The target is a DUF6957 domain-containing protein from Pseudomonas, and the sequence used here may be just one domain of it.

Target sequence: MHLLHIAEAIALDGQPLPGASEAEGELIKTRVAETGKAYCAAVAWVIVDVLDVDAEPLAALGSLPIVLFSHSVLLHSTGDYENNERIKTGYATSYEGRGIFETSDTIFVLVGQGFRKSVSIKLLNQVPSRSWAP

Starting design, an 89-residue minibinder: STKARVIIALAIAMGIKSRYRKDADTLTLSALDNASTPAQLKAELDKAFNSLISIARKAGDKEQVENIKKLKNDKELIDEIAKYYIANQ

Predicted complex (target, then binder):
Amino acid sequence: MHLLHIAEAIALDGQPLPGASEAEGELIKTRVAETGKAYCAAVAWVIVDVLDVDAEPLAALGSLPIVLFSHSVLLHSTGDYENNERIKTGYATSYEGRGIFETSDTIFVLVGQGFRKSVSIKLLNQVPSRSWAP
Amino acid sequence: STKARVIIALAIAMGIKSRYRKDADTLTLSALDNASTPAQLKAELDKAFNSLISIARKAGDKEQVENIKKLKNDKELIDEIAKYYIANQ
Repeated sequence: MHLLHIAEAIALDGQPLPGASEAEGELIKTRVAETGKAYCAAVAWVIVDVLDVDAEPLAALGSLPIVLFSHSVLLHSTGDYENNERIKTGYATSYEGRGIFETSDTIFVLVGQGFRKSVSIKLLNQVPSRSWAP
Repeated sequence: STKARVIIALAIAMGIKSRYRKDADTLTLSALDNASTPAQLKAELDKAFNSLISIARKAGDKEQVENIKKLKNDKELIDEIAKYYIANQ
């Protein structure tokens, strides 16, 4: 069933990972100041390694084949996401397997335990980028 | 978990906006908890969909109403989900 495969892609399962440490939370202030990016706190998150993606266009944009999905945004510094929103990000510009995940416009602090898993690009593209907010 | 997967699948299929997410999760969870057979689950889900339609209609959200109705009327998909859940809980 195709719908259940989509739900499985973003489900809270896979390799368990701890979220941001207190020290990593403090580093976000420095990183925001350095980059001028928005910051966002996300819970119930999944780091997705994207399979079968064409690496050449990603590398040209300075991006990694990794996205973040969160079932609940706690806050966003400029209000681009609503609280409790489900989101799928664009590709990471920086992620080293820890509690901070960075895209071209946003630095995410990952709150609490989450997961890491692999999903094909074909399936991932069928996941909505965000919940339907008015 | 199977329960969480079904709740997520239903939310995606309904195109649930974040403003209704808690109501959708609560109502669909209740449906899953109150059913022991696929027939019972289909009946409980129908009640949940009608409640969500009422909530979205009171908010004036015609788009959300139509998306919930689309799932509610997809009897083949609801039957598949109900059978899946009961078989895997």

The site lies along the target's N-terminal helix, where L3, L4, A7 and I10 form a nonpolar surface with M1 at one end and the acidic E8 and D13 nearby. It continues over strand residues H71 and N84 to R86, with the target's C-terminal loop alongside. Every structure and binding outcome described here comes from computation, and none has been measured.

Each candidate is made from the incumbent, the best design so far, and is judged against it. Mutations always refer to the binder.

Q: Binder R19, in helix 2, makes no lasting contact with the target. What does R19K do?

A: Predicted affinity is essentially unchanged, and the starting design remains the incumbent. Lysine finds no steady partner either. Swapping one positive side chain for another outside the contact surface probably gives the target little to notice.

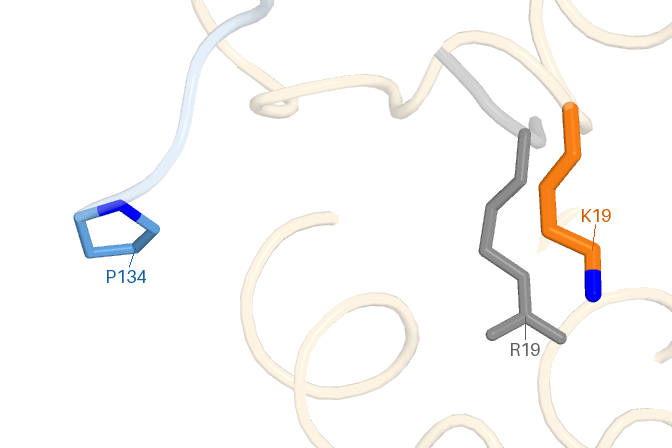
R19K is shown near target P134, with the old side chain in gray, the new one in orange and the target in blue. Throughout, dashed lines are the polar contacts of just the one model drawn; the text follows the consensus of the predictions, so the two can differ.

Q: In the same helix, R21 hydrogen-bonds to the backbones of target H71 and N84 and to the N84 side chain. It also rests against target R86, close to a like charge. How does R21L fare?

A: It is predicted to impair binding. No reliable bound arrangement emerges, so there are no new contacts to inspect. Leucine removes the like charge, but its side chain cannot donate hydrogen bonds, and that loss probably outweighs any relief.

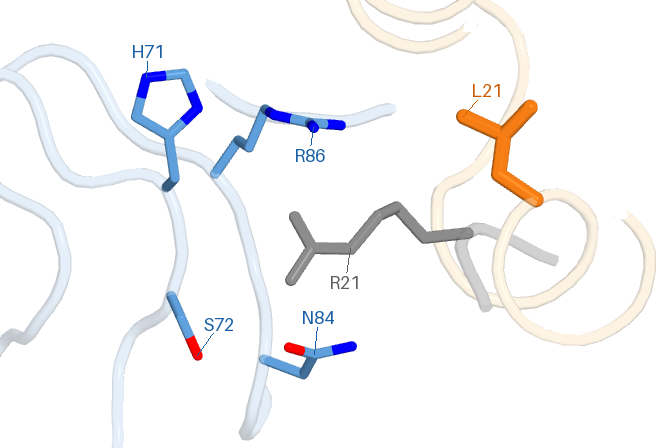
R21L is overlaid on the incumbent's pose, among target H71, S72, N84 and R86.

Q: A9, in binder helix 1, lies against target L3. What happens with the larger side chain of A9L?

A: Predicted affinity falls, and the binder cannot be placed with confidence. Leucine suits a nonpolar neighbour chemically, so the likely difficulty is size: the two helices may sit too close to admit it.

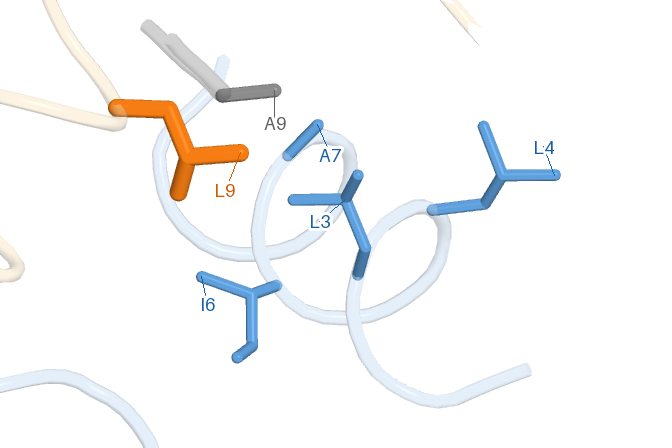
A9L appears with target L3, L4, I6 and A7.

Q: Binder loop residue K17 only grazes target A133 and P134. What follows from K17Y?

A: This mutation is expected to reduce affinity, and it leaves the binding geometry uncertain. Tyrosine trades a flexible, charged chain for a bulky ring, but the faint original contacts do not explain the result.

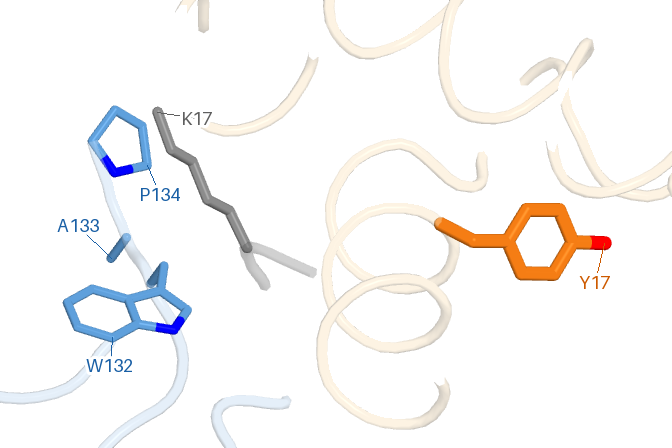
K17Y is laid onto the incumbent's pose beside target W132, A133 and P134.

Q: Binder R5, in helix 1, leans on target E8 and forms a salt bridge with D13. Binder S18, in helix 2, brushes target E82, E85, S131 and A133, while binder E80, in helix 5, meets target M1. What about R5F+S18D+E80D?

A: Together they are predicted to impair binding, and no dependable complex results. Phenylalanine gives up the salt bridge, aspartate at 18 brings negative charge toward two target glutamates, and aspartate at 80 has a shorter reach. Any of these could contribute, and this candidate cannot separate them.

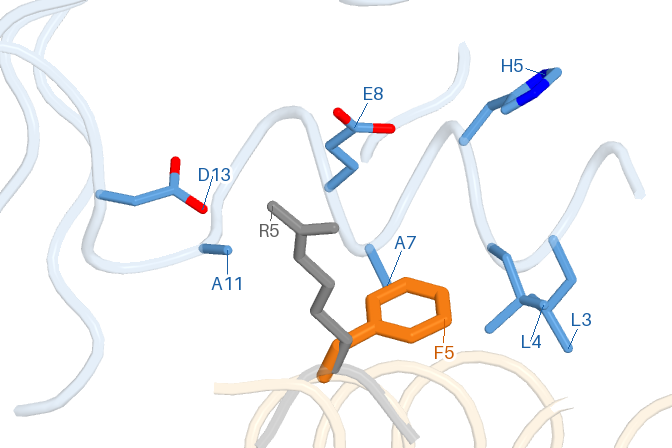
R5F is superimposed on the incumbent's pose, with target residues including L4, A7, E8 and D13.

Q: Binder R21 donates hydrogen bonds to target H71 and N84 while lying beside the positive R86. What does reversing its charge with R21E do?

A: Predicted affinity drops, with no trustworthy placement of the binder. Glutamate might attract target R86, but it cannot donate hydrogen bonds to backbone carbonyls. Leucine shares that limitation, which suggests that the hydrogen bonds matter more here than the neighbouring charge.

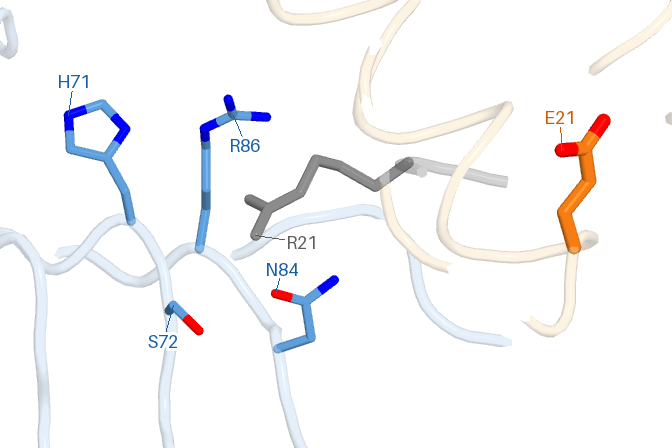
R21E is set on the incumbent's pose, near target H71, S72, N84 and R86.

Q: And the same reversal at binder R5, which touches target E8 and pairs with D13: how does R5E compare?

A: It is expected to reduce affinity. The complex is too uncertain to read, but a plausible cause is repulsion between the new glutamate and those two acidic target residues.

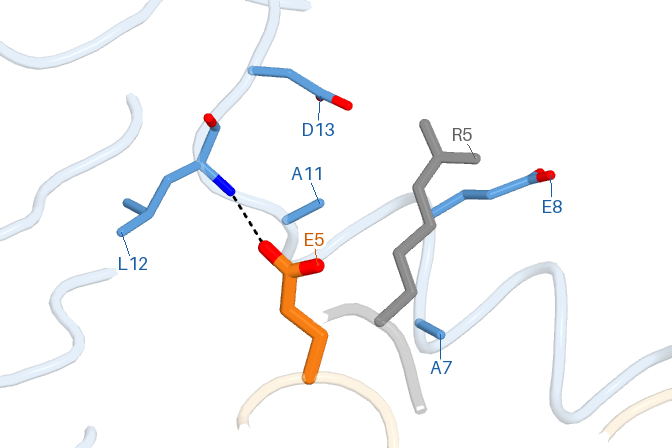
R5E is drawn with target A7, E8, A11, L12 and D13.

Q: Binder R5 still contacts target E8 and D13, and binder S18 skims target E82, E85, S131 and A133. In binder helix 5, L77 sits against target M1 and L3. What comes of R5K+S18P+L77E?

A: Predicted affinity rises, and all three mutations pass into a new incumbent. K5 makes only glancing contact with target A7, E8 and D13. P18 settles against target E82, N84 and E85, and E77 keeps target L3 but lets go of M1. Elsewhere, binder I12 moves from target L3 to P128, and binder I81 loses target M1. Proline may help by supplying a compact contact surface and stiffening the start of helix 2, but no single mutation can take the credit.

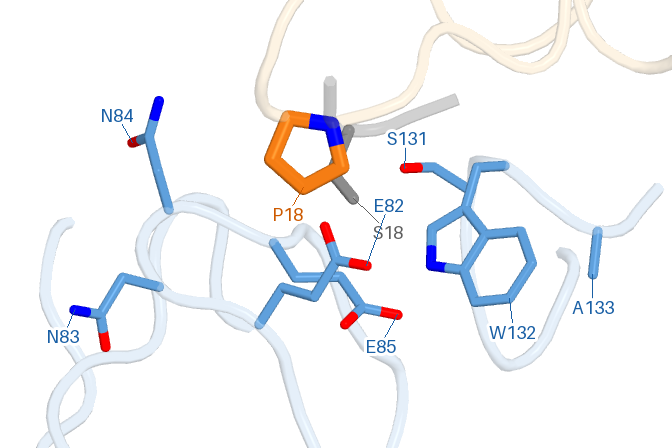
S18P is shown among target residues including E82, N84, E85 and W132.

Q: Binder K5 now hardly reaches target A7, E8 and D13. What is the effect of K5L?

A: It is predicted to improve binding greatly, and this candidate becomes the incumbent. The leucine nestles against target L4, A7 and E8. Despite the nearby acids, this spot seems to reward nonpolar contact with the helix face, to which even the carbon stem of a glutamate can contribute.

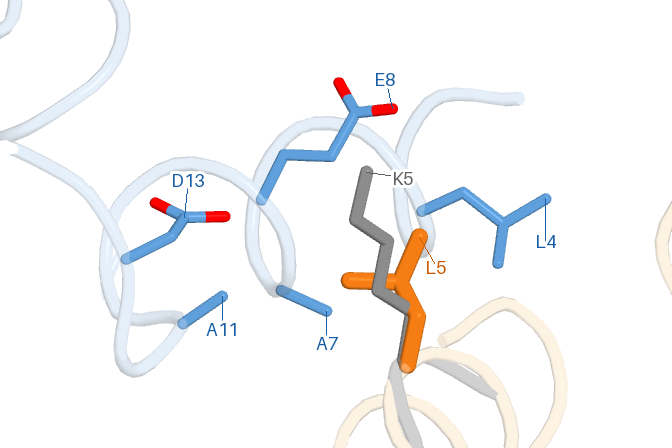
K5L appears beside target L4, A7, E8, A11 and D13.

Q: Binder A9 still rests on target L3. How does A9L behave in this new background?

A: Predicted affinity falls. The binder shifts, and L9 has no stable contact with the target. Binder L5 loses target L4, A7 and E8, while binder I7 takes up target A7 and E8, and binder L10 also meets target A7. The extra bulk apparently pushes helix 1 into presenting different residues.

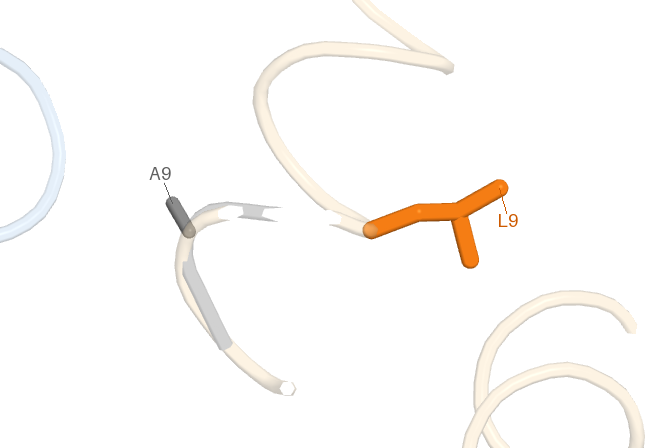
A9L is shown with the old binder laid onto the new pose, and no target residue is near enough to draw.

Q: Binder L5 lies across target L4, A7 and E8. Where does L5E leave the design?

A: Predicted affinity falls sharply. In a shifted pose, E5 touches target A11 and hydrogen-bonds to the backbone of target L12. Contacts reshuffle elsewhere too: binder I8 trades target A7 for W132, and binder A13 and K17 lose target L3 and W132 respectively. The new hydrogen bond probably cannot repay the lost nonpolar contact and the cost of placing an acid near acids, in keeping with R5E.

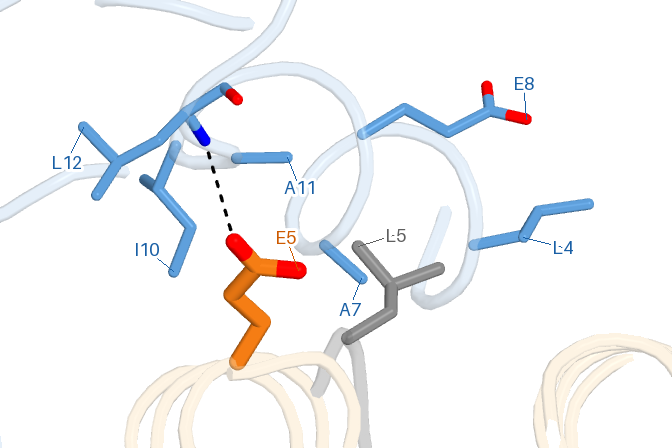
L5E is drawn with target L4, A7, E8, I10, A11 and L12.

Q: A13, in binder helix 1, presses its methyl group against target L3. What happens when A13G removes that group?

A: The mutation is expected to enhance affinity, and it is carried forward in a new incumbent. G13 scarcely meets target L3, but binder I81 now contacts that residue and binder E77 hydrogen-bonds to its backbone. Target L4 gains contact with binder A9 and loses it with binder L5. Glycine usually costs a helix some stability, yet here the freed space may let the target's N-terminus sit more snugly against helices 1 and 5.

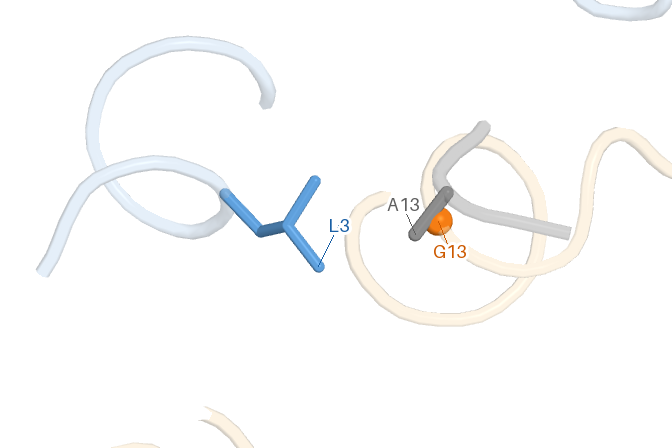
A13G is shown next to target L3.

Q: I8, also in binder helix 1, touches target A7, I10 and H71. What does I8R bring?

A: It is predicted to impair binding severely. R8 keeps target A7 and I10 but not H71. Binder K17 loses target W132 and binder P18 loses target E82, although binder L5 and I12 gain contacts on the target helix. A long, charged side chain is probably a poor match for a largely nonpolar spot between the target's helix and strand.

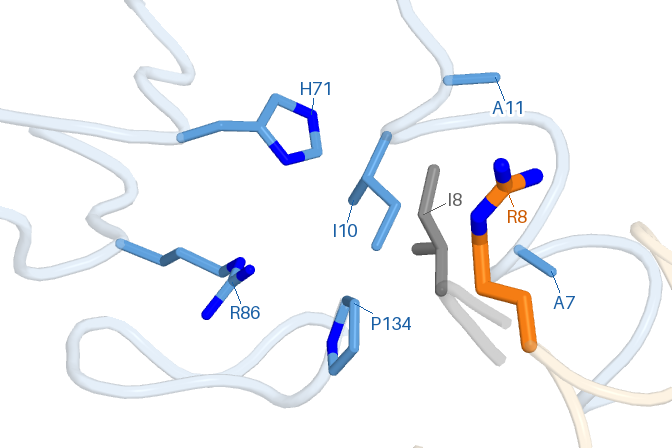
I8R appears with target residues including A7, I10, H71 and R86.

Q: With glycine at position 13, binder A9 touches both target L3 and L4. How does an aromatic ring do there, as A9F?

A: A large fall in predicted affinity follows. F9 still contacts both leucines, but binder E77 loses its hydrogen bond to target L3, binder I81 parts from that same residue, and binder I12 leaves target P128. The ring may act as a wedge, keeping its own contacts while loosening those around it.

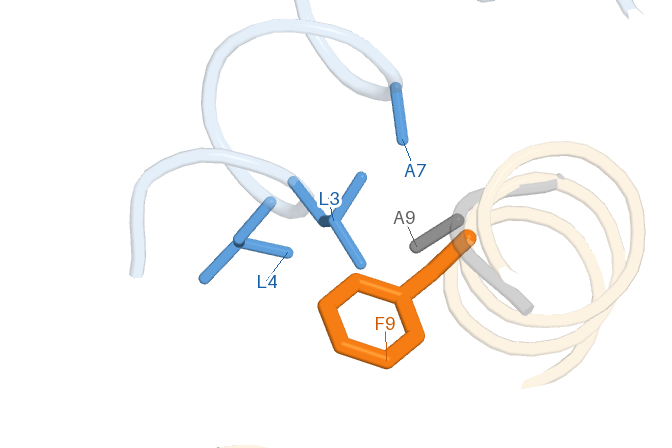
A9F is drawn beside target L3, L4 and A7.

Q: Lysine is slimmer than a ring, flexible and charged. What does A9K do in place of the alanine that meets target L3 and L4?

A: It is expected to reduce affinity. K9 finds no lasting partner, and the binder slides much as it does with leucine here: its I7 and L10 move onto the target helix, while its L5 and I8 both lose target A7. All three replacements at this position are larger than alanine, so limited room is the likeliest shared cause.

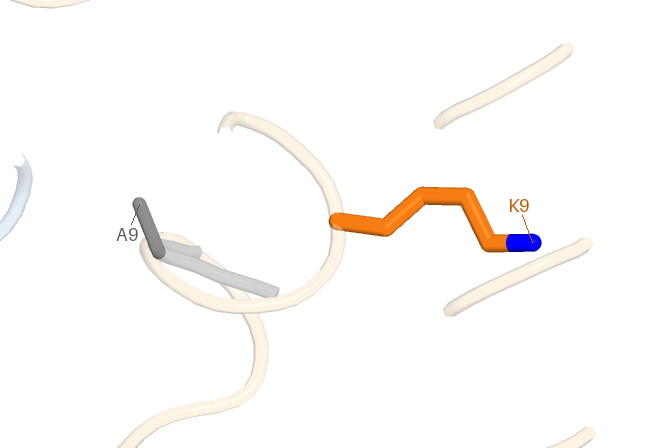
A9K is shown with the old binder overlaid on the new pose, without any target residue close enough to include.

Q: Binder K17 now lies against target W132, binder P18 touches target E82, N84, E85 and W132, and binder E80 hydrogen-bonds to the backbone of target M1. What is the result of K17Y+P18E+E80Q?

A: Predicted affinity falls steeply, and no convincing bound structure emerges. K17Y is unfavourable by itself in the starting design, and P18E replaces a rigid ring with an acid near target E82 and E85. Both are plausible causes, but their effects cannot be separated from each other or from that of E80Q.

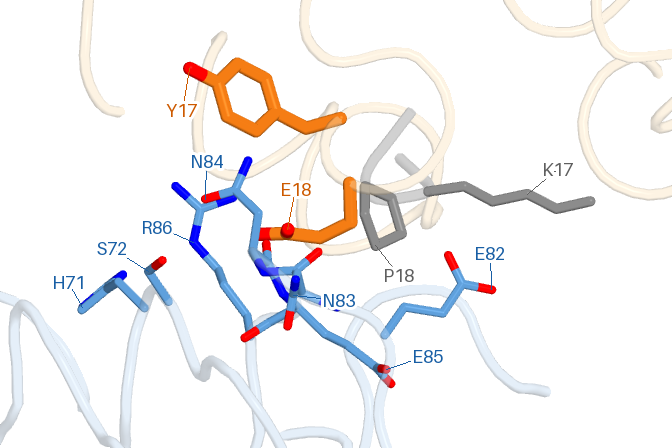
P18E and K17Y are laid onto the incumbent's pose, with target residues including H71, E82, N84, E85 and R86.

The best design overall is the incumbent established by A13G. It differs from the start by R5L+A13G+S18P+L77E, its predicted affinity is far higher, and its interface is modelled with confidence.

Final sequence: STKALVIIALAIGMGIKPRYRKDADTLTLSALDNASTPAQLKAELDKAFNSLISIARKAGDKEQVENIKKLKNDKEEIDEIAKYYIANQ

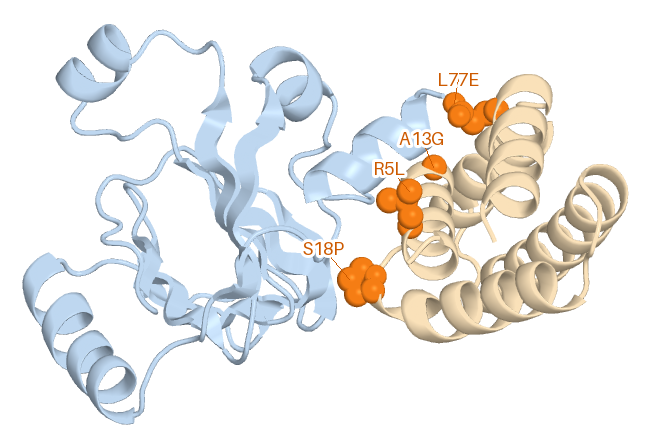
The whole final complex has the target in pale blue and the binder in pale orange, with side chains that differ from the start as orange spheres.

What, then, does this target want from a binder? The predictions favour a close-fitting, nonpolar face on helix 1. Binder L5 covers target A7 and E8, binder I8 spans target A7, I10 and H71, and binder I12 reaches target I10, P128 and S131. Opposite target L3 and L4 they favour small residues, with alanine at binder position 9 and glycine at 13.

Beside that face, they favour arginine at binder position 21, donating hydrogen bonds to target H71 and N84. The best model also has binder K17 against target W132, and binder P18 against target E82, N84, E85 and W132. Helix 5 holds the target's N-terminus: binder E77 and E80 hydrogen-bond to the backbones of target L3 and M1, while binder I81 and Y84 add contact around target L3 and L4. Positions 12 and 18 and those in helix 5 are never varied alone, so their preferences are less certain.

The predictions weigh against an acid at binder position 5, arginine at 8, larger side chains at 9, tyrosine at 17, and losing the hydrogen-bond donor at 21. They may also disfavour an acid at 18, though that evidence comes only from combined mutations.